# Design review: a nanobody against an MmcQ/YjbR family protein

A lone histidine marked the binding site on this MmcQ/YjbR family DNA-binding protein from Bacillota, on a largely helical surface shared with leucines, glutamines and acidic residues.

Target sequence: MNKKELAAHCLTQTGAREDYPFGPDPLVMKVASKMFALISDEGGFDNIALKCEPETAYLLRQQYAAVKPGYHLNKQHWNTVVMDGTVPDEEIRAMIDHSYALVARKLTRAEKQSLGL

Starting nanobody: EVQLVESGGGVVQPGGSLRLSCAASGFTISEYAMYWYRQAAGIERELIASINPRGSTNYVDSVKGRFTISRDNSENTMYLQMNSLRAEDTGLYYCTAFSILKAVLSKGGDYLYWGQGTLVTVSS

Structure prediction before any mutation:
């Protein structure tokens, strides 16, 4: 998947929106006030940082060399996935869905209600 | 019902070998990453080896070159060949399986299948 395809899948999530809180790179995907994905092309590959439970994050890093500890993020809860072609697209989409679900679960009752969650 | 059953543990002398098996039922291992953990008394479980669905392997330094993880999808079984065993390899050995596709589908967070463990004792 490329940066456009990553962003398109993120935007299929209820209440997802684009933001640029740190300038033009990375592209940040948010639900309410919370980040669930950061999309960048730093280092010559498109990449996406995604939230993950610590155990799942660790197992994914063991499964794929392209899955690395989150750059400039809490390494226990964030992975960076490099789009080098080694991770199947279906699994990348599942990692995006997983990140969104974790973040959405932690929204306030008011935020969830406002978004139809 | 999903189950993982470890077997092949036992008592062995230093320098000896054992082959552990992890037999799966209730799911096919072909789409799963498979993992071996070990737990010595009074210590947290540590990941020691992994194999992904495509056969790519990873090992921690303490077992690299001595242990070999493998899978046989036709027998729905993963293996750990342990050679040149040392006293510090003594512990309870567990297998687990993980798929990010199943973790998302579970809707309950972590979705790991664990076995009951098999005991390996390395003593002279």
């Amino acid at each position: 998947m490329n940066k456009k395809e990553l962003a398109a899948h993120c935007l299929t999530q209820t209440g997802a929106r684009e933001d640029y809180p740190f300038g033009p790179d990375p592209l940040v995907m948010k639900v309410a006030s919370k980040m669930f994905a950061l999309i960048s092309d730093e280092g010559g590959f498109d990449n996406i940082a995604l939230k993950c439970e610590p155990e799942t994050a660790y197992l994914l890093r063991q499964q794929y060399a392209a899955v690395k500890p989150g750059y400039h993020l809490n390494k226990q809860h964030w992975n960076t996935v490099v789009m080098d072609g080694t991770v199947p697209d279906e699994e990348i989409r599942a990692m995006i869905d997983h990140s969104y679900a974790l973040v959405a679960r932690k929204l306030t009752r008011a935020e969830k209600q406002s978004l139809g969650l | 019902e999903v189950q993982l059953v470890e077997s092949g543990g036992g008592v062995v002398q230093p320098g000896g070998s054992l082959r552990l098996s992890c037999a799966a039922s209730g799911f096919t291992i072909s789409e799963y990453a498979m993992y071996w953990y070990r737990q010595a008394a009074g210590i947290e479980r540590e990941l020691i080896a992994s194999i992904n669905p495509r056969g790519s392997t990873n090992y921690v330094d303490s077992v690299k070159g001595r242990f070999t993880i493998s899978r046989d999808n036709s027998e729905n079984t993963m293996y750990l060949q342990m050679n040149s065993l040392r006293a510090e390899d003594t512990g309870l050995y567990y297998c687990t399986a993980f798929s990010i596709l199943k973790a998302v589908l579970s809707k309950g967070g972590d979705y790991l299948y664990w076995g009951q463990g098999t005991l390996v004792t390395v003593s002279s």

All structures and binding effects described here were computed, not measured. Residues are numbered sequentially along each chain, without an antibody numbering scheme. Each candidate was compared with the reference, the best design up to that point.

## 1. R54L

In the binder's CDR2, R54 hydrogen-bonded to the backbone of target T86. The takeaway for R54L was that predicted binding deteriorated. Leucine found no stable contact, although binder S50 and N52 gained contacts with target Q62 and Q63. A purely hydrophobic side chain may have been ill-suited to the polar backbone of this target loop.

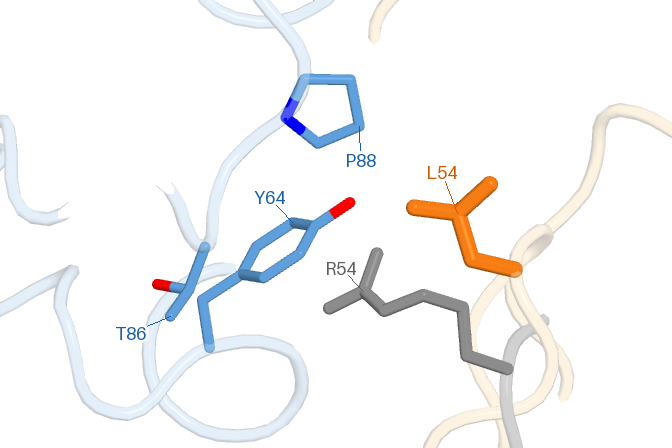
R54L near target Y64, T86 and P88, with the old side chain gray, the new one orange and target residues blue. Throughout, dashed lines are the polar contacts of just the one model drawn; the description keeps to bonds found in a majority of the models.

## 2. I100F + G109R

In CDR3, binder I100 nestled among target L60, E91, A94, M95 and H98, while G109 had no regular partner. The pair was predicted to be neutral for binding and was not kept. F100 exchanged target E91 for T56, and R109 stayed unengaged. Binder R54 also lost its hydrogen bond, suggesting that this bond alone did not explain the first result.

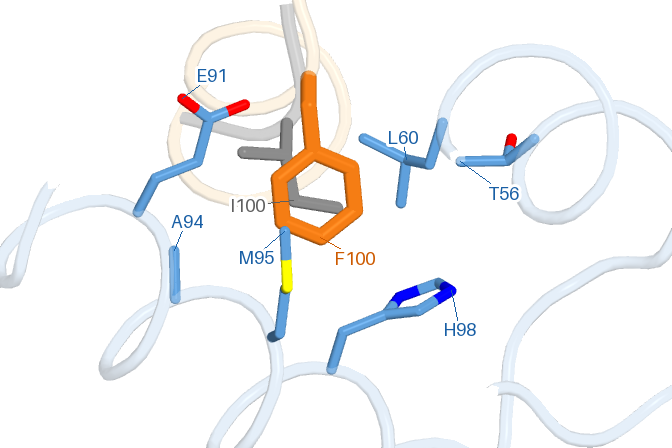
I100F with target T56, L60, E91, A94, M95 and H98.

## 3. Y35F

In CDR1, binder Y35 lay against target L59 and hydrogen-bonded to its backbone. Computed affinity following Y35F turned out essentially unchanged, so tyrosine stayed. Phenylalanine touched target L59 and Q63, and binder S50 gained a bond to the backbone of target Q62. The hydroxyl seemed dispensable while the ring remained.

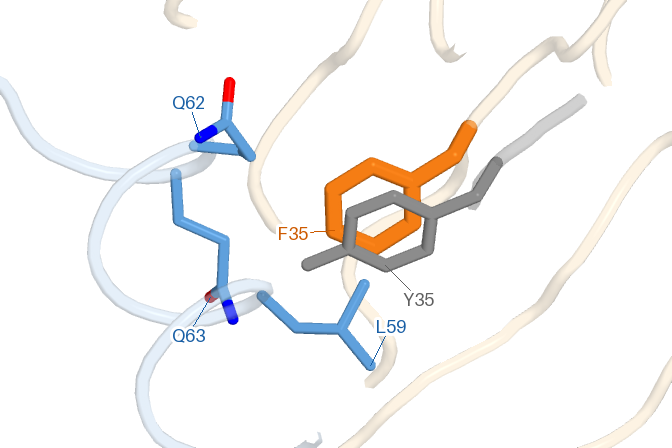
Y35F beside target L59, Q62 and Q63.

## 4. K102L

Binder K102, in CDR3, had no lasting contact with the target. K102L made modelled binding no different and was set aside. Leucine was equally unengaged, which probably explained the tolerance. Elsewhere, binder Y111 gained a hydrogen bond to target H98, while binder L47, R54 and I100 gave up contacts.

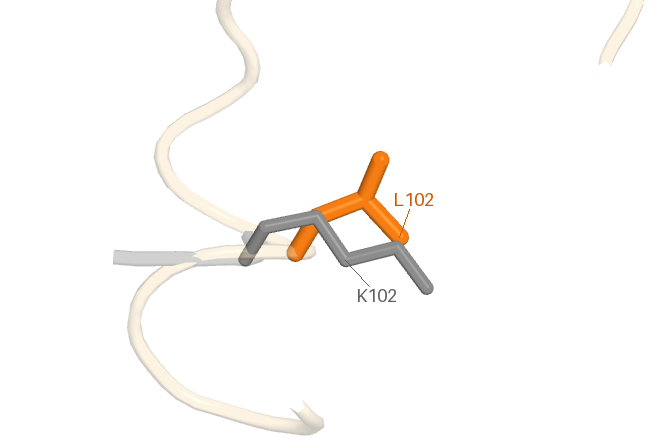
K102L, with no target residue near enough to draw.

## 5. A33Y + L101Y

Binder A33, in CDR1, rested on target Q63, and L101, in CDR3, on target E90 and E91. Predicted binding after these edits was sharply reduced. The complex could not be modelled reliably, leaving the new contacts unknown. Crowding by either tyrosine was plausible, but their effects could not be separated.

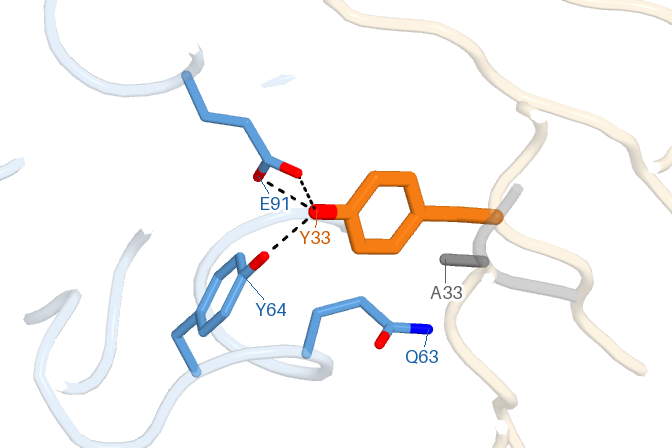
A33Y with target Q63, Y64 and E91.

## 6. R54H

The reference was still the starting design, with R54 bonded to the backbone of target T86. For R54H, the takeaway was that expected binding held steady, and arginine stayed. Histidine settled against target P88, while binder N52 reached target Q63. Unlike leucine, the polar ring found a replacement contact, which may have offset the lost bond.

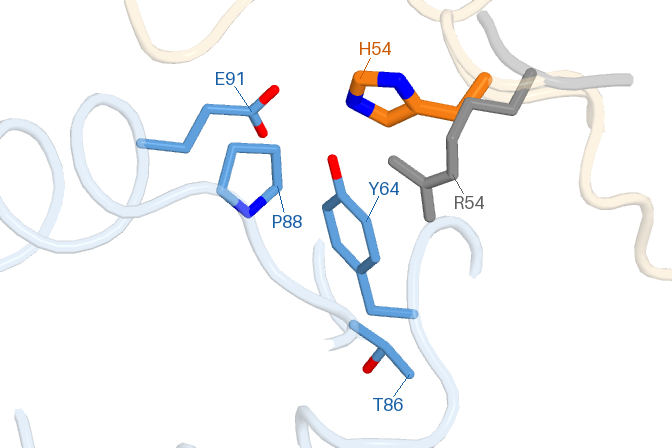
R54H near target Y64, T86, P88 and E91.

## 7. Y35W + D110S

Binder Y35 held target L59 through packing and a hydrogen bond, whereas D110, in CDR3, only grazed target T56. The combination was unfavorable for predicted binding. W35 kept the packing without the bond, S110 had no persistent contact, and binder R54 lost its bond to target T86. The larger indole may have fitted poorly, though D110S could also have contributed.

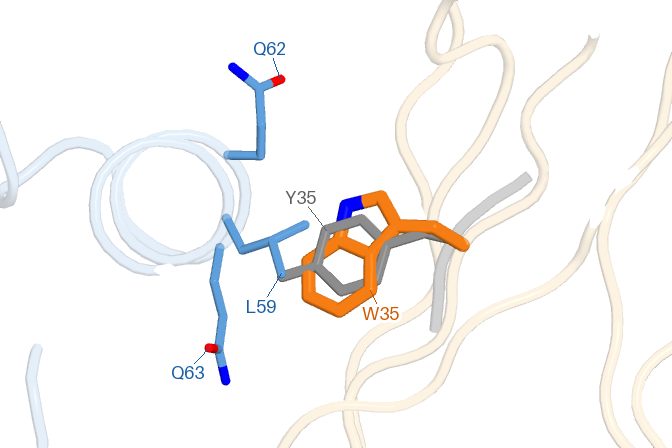
Y35W beside target L59, Q62 and Q63.

## 8. A33G

Binder A33 sat against target Q63. Modelled affinity following A33G turned out higher, and this candidate became the reference. Glycine scarcely reached Q63, but binder Y35 now packed against that glutamine and hydrogen-bonded to it, while binder S50 bonded to the backbone of target Q62. Removing the methyl group probably gave Q63 room to engage its other neighbors.

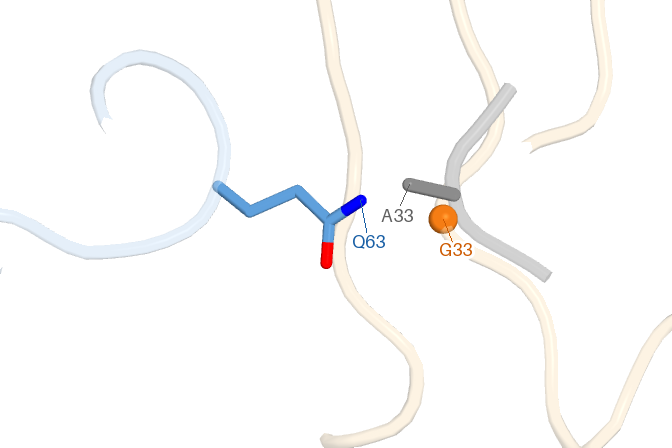
A33G facing target Q63.

## 9. N52Y

In CDR2, binder N52 bonded to the backbone of target Q63 and touched both Q63 and Y64. N52Y made predicted binding much weaker. No trustworthy bound arrangement emerged. A bulky ring probably could not replace the compact amide so close to the target backbone.

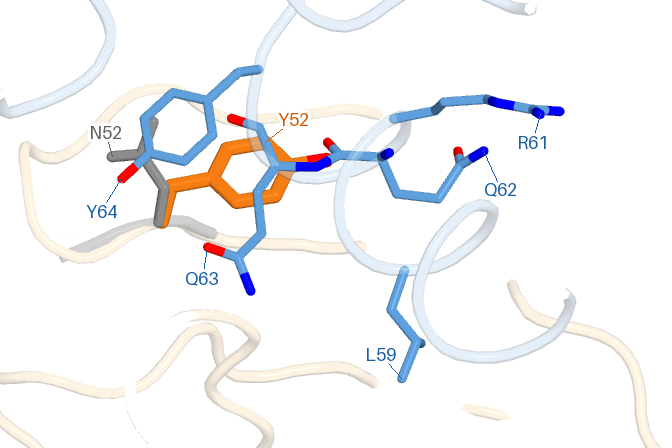
N52Y overlaid on the earlier design's pose, with target L59, R61, Q62, Q63 and Y64.

## 10. I100M + V104L

Binder I100 contacted target L60, E91, A94, M95 and H98, and its CDR3 neighbor V104 covered target A94, D97 and H98. Computed binding after both edits was about the same, and neither was kept. M100 shifted toward target Q63 and Y64, while L104 met target T56, A94, M95 and H98, with a backbone hydrogen bond to the last. The patch appeared to accept different arrangements of hydrophobic side chains.

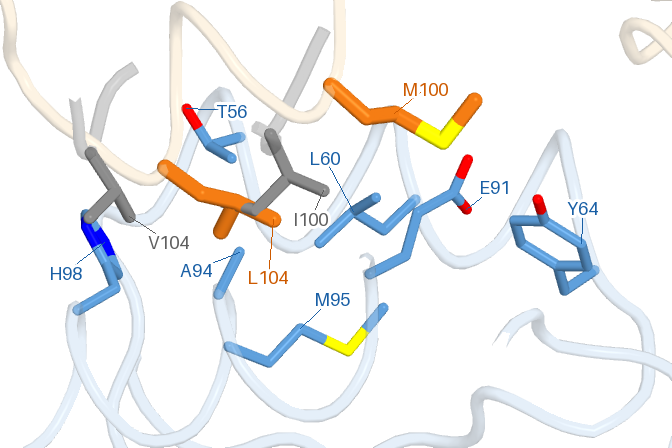
I100M + V104L among target T56, L60, Y64, E91, A94, M95 and H98.

## 11. N58R

Binder N58, in CDR2, hydrogen-bonded to target Q62. The predicted takeaway for N58R was that binding held steady, leaving the reference in place. Arginine lay along Q62 and bonded to the backbone of target R61, apparently an even exchange.

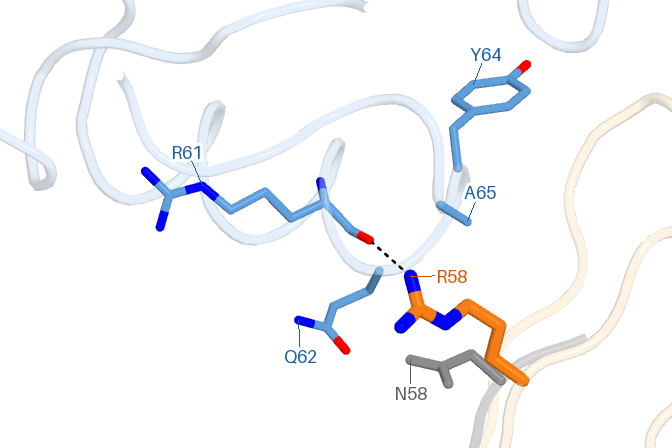
N58R near target R61, Q62, Y64 and A65.

## 12. L101I

Binder L101 leaned on target E90 and E91. L101I was favorable for modelled binding and joined A33G in the reference. Isoleucine retained those contacts and also reached target A94. Branching nearer the backbone may have matched the helix surface more closely.

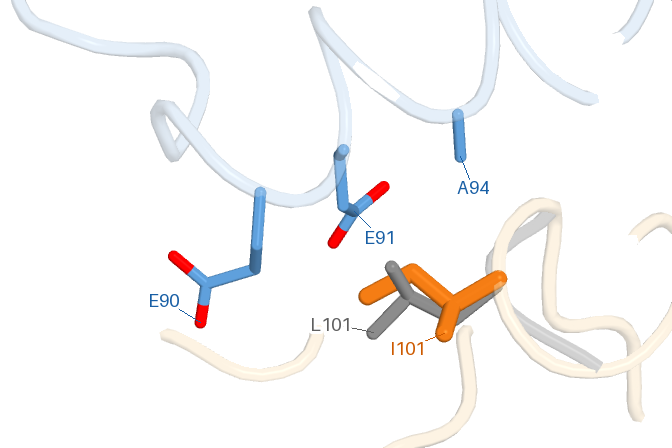
L101I against target E90, E91 and A94.

## 13. V104N

In this reference, binder V104 touched target A94 and H98. Expected affinity following V104N turned out unchanged, and valine stayed. Asparagine remained against H98 and hydrogen-bonded to both it and the A94 backbone. Those bonds perhaps only repaid the cost of stripping water from the amide.

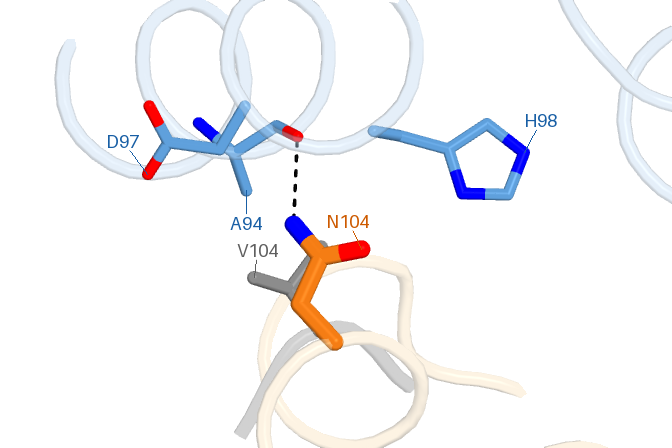
V104N with target A94, D97 and H98.

## 14. Y35A + P53S

Binder Y35 packed and hydrogen-bonded with target L59 and Q63, while P53, in CDR2, brushed target Q63, Y64 and E91. Together the edits made computed binding far weaker. A35 lost touch with the target, and binder N52 lost a backbone bond to Q63, although S53 bonded to target E91. Loss of the ring was a likely cause, but removing proline could also have loosened CDR2.

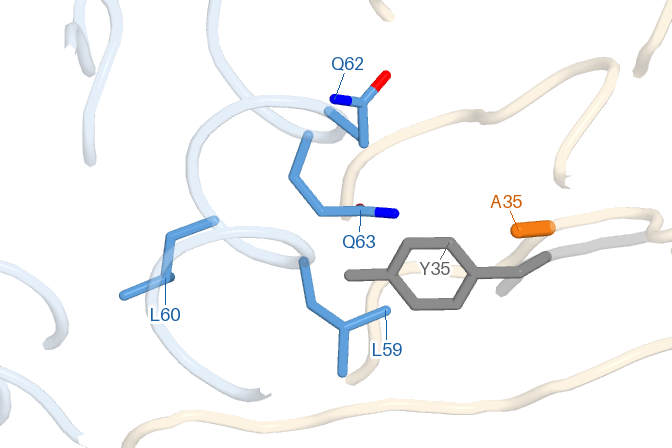
Y35A beside target L59, L60, Q62 and Q63.

## 15. A103L + L105K

Neither A103 nor L105, both in the binder's CDR3, consistently reached the target. Predicted binding after A103L + L105K improved, and both entered the reference. L103 met target H98, K105 formed a salt bridge with target E90, and binder V104 regained contact with target D97. The gain could have come from added packing, charge pairing or both.

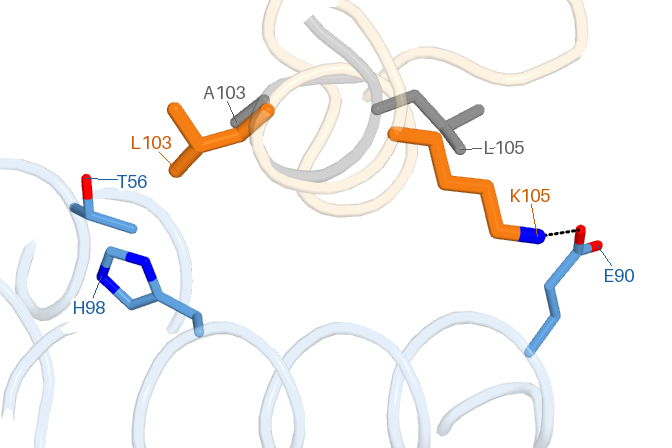
A103L + L105K with target T56, E90 and H98.

## 16. G33A + R54K

Binder G33 only skimmed target Q63, while R54 now bonded to the backbone of target G85 and rested on P88. The takeaway for this pair was that modelled binding deteriorated severely. A33 pressed on Q63 again, and K54 hardly reached P88. Binder I51 lost its backbone bond to Q63, and binder N52 lost contact with target Y64. Renewed crowding would fit the earlier A33G result, but lysine's shorter reach may also have mattered.

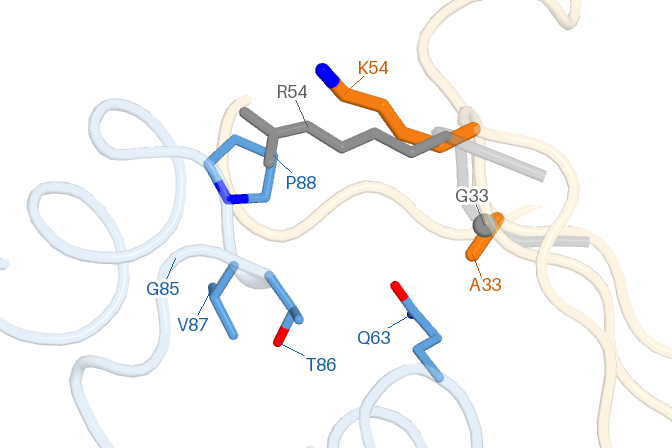
G33A + R54K near target Q63, G85, T86, V87 and P88.

## The final design and the target's preferences

The best design was candidate 15, carrying A33G + L101I + A103L + L105K. It was predicted to bind far better than the start, with a confidently modelled interface.

Final nanobody: EVQLVESGGGVVQPGGSLRLSCAASGFTISEYGMYWYRQAAGIERELIASINPRGSTNYVDSVKGRFTISRDNSENTMYLQMNSLRAEDTGLYYCTAFSIIKLVKSKGGDYLYWGQGTLVTVSS

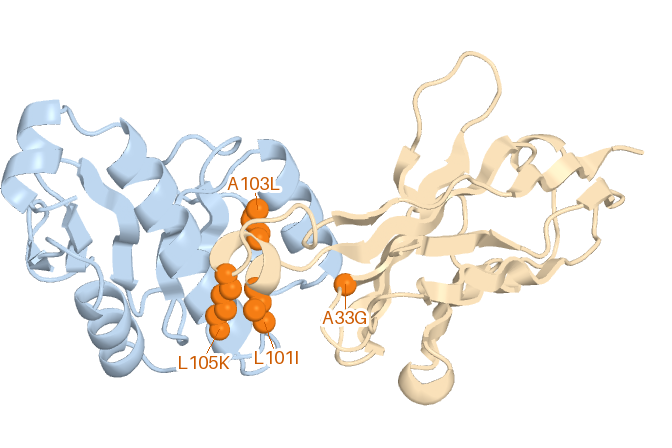
The whole final complex, with the target pale blue, the binder pale orange and side chains that differ from the start as orange spheres.

Around target L59, Q62 and Q63, the predictions favored a close fit: glycine at binder position 33, tyrosine or phenylalanine at 35, and compact asparagine at 52. Binder L47, S50 and I51 supported this region, and position 58 accepted asparagine or arginine. Beside the target's G85 to P88 loop, arginine or histidine at binder position 54 fared better than leucine.

On the helices, the modelled interface relied on hydrophobic CDR3 side chains. Binder F98 covered target T56, L59 and L60, binder I100 spanned target L60 and M95, and isoleucine was preferred to leucine at 101. Binder L103 and K105 were favored as a pair, facing target H98 and E90, while extra hydrogen bonds from position 104 brought no gain.

The predictions argued against tyrosine at binder position 52 and leucine at 54. On the less certain evidence of paired edits, they also discouraged tyrosine at 33 or 101, tryptophan or alanine at 35, and lysine at 54.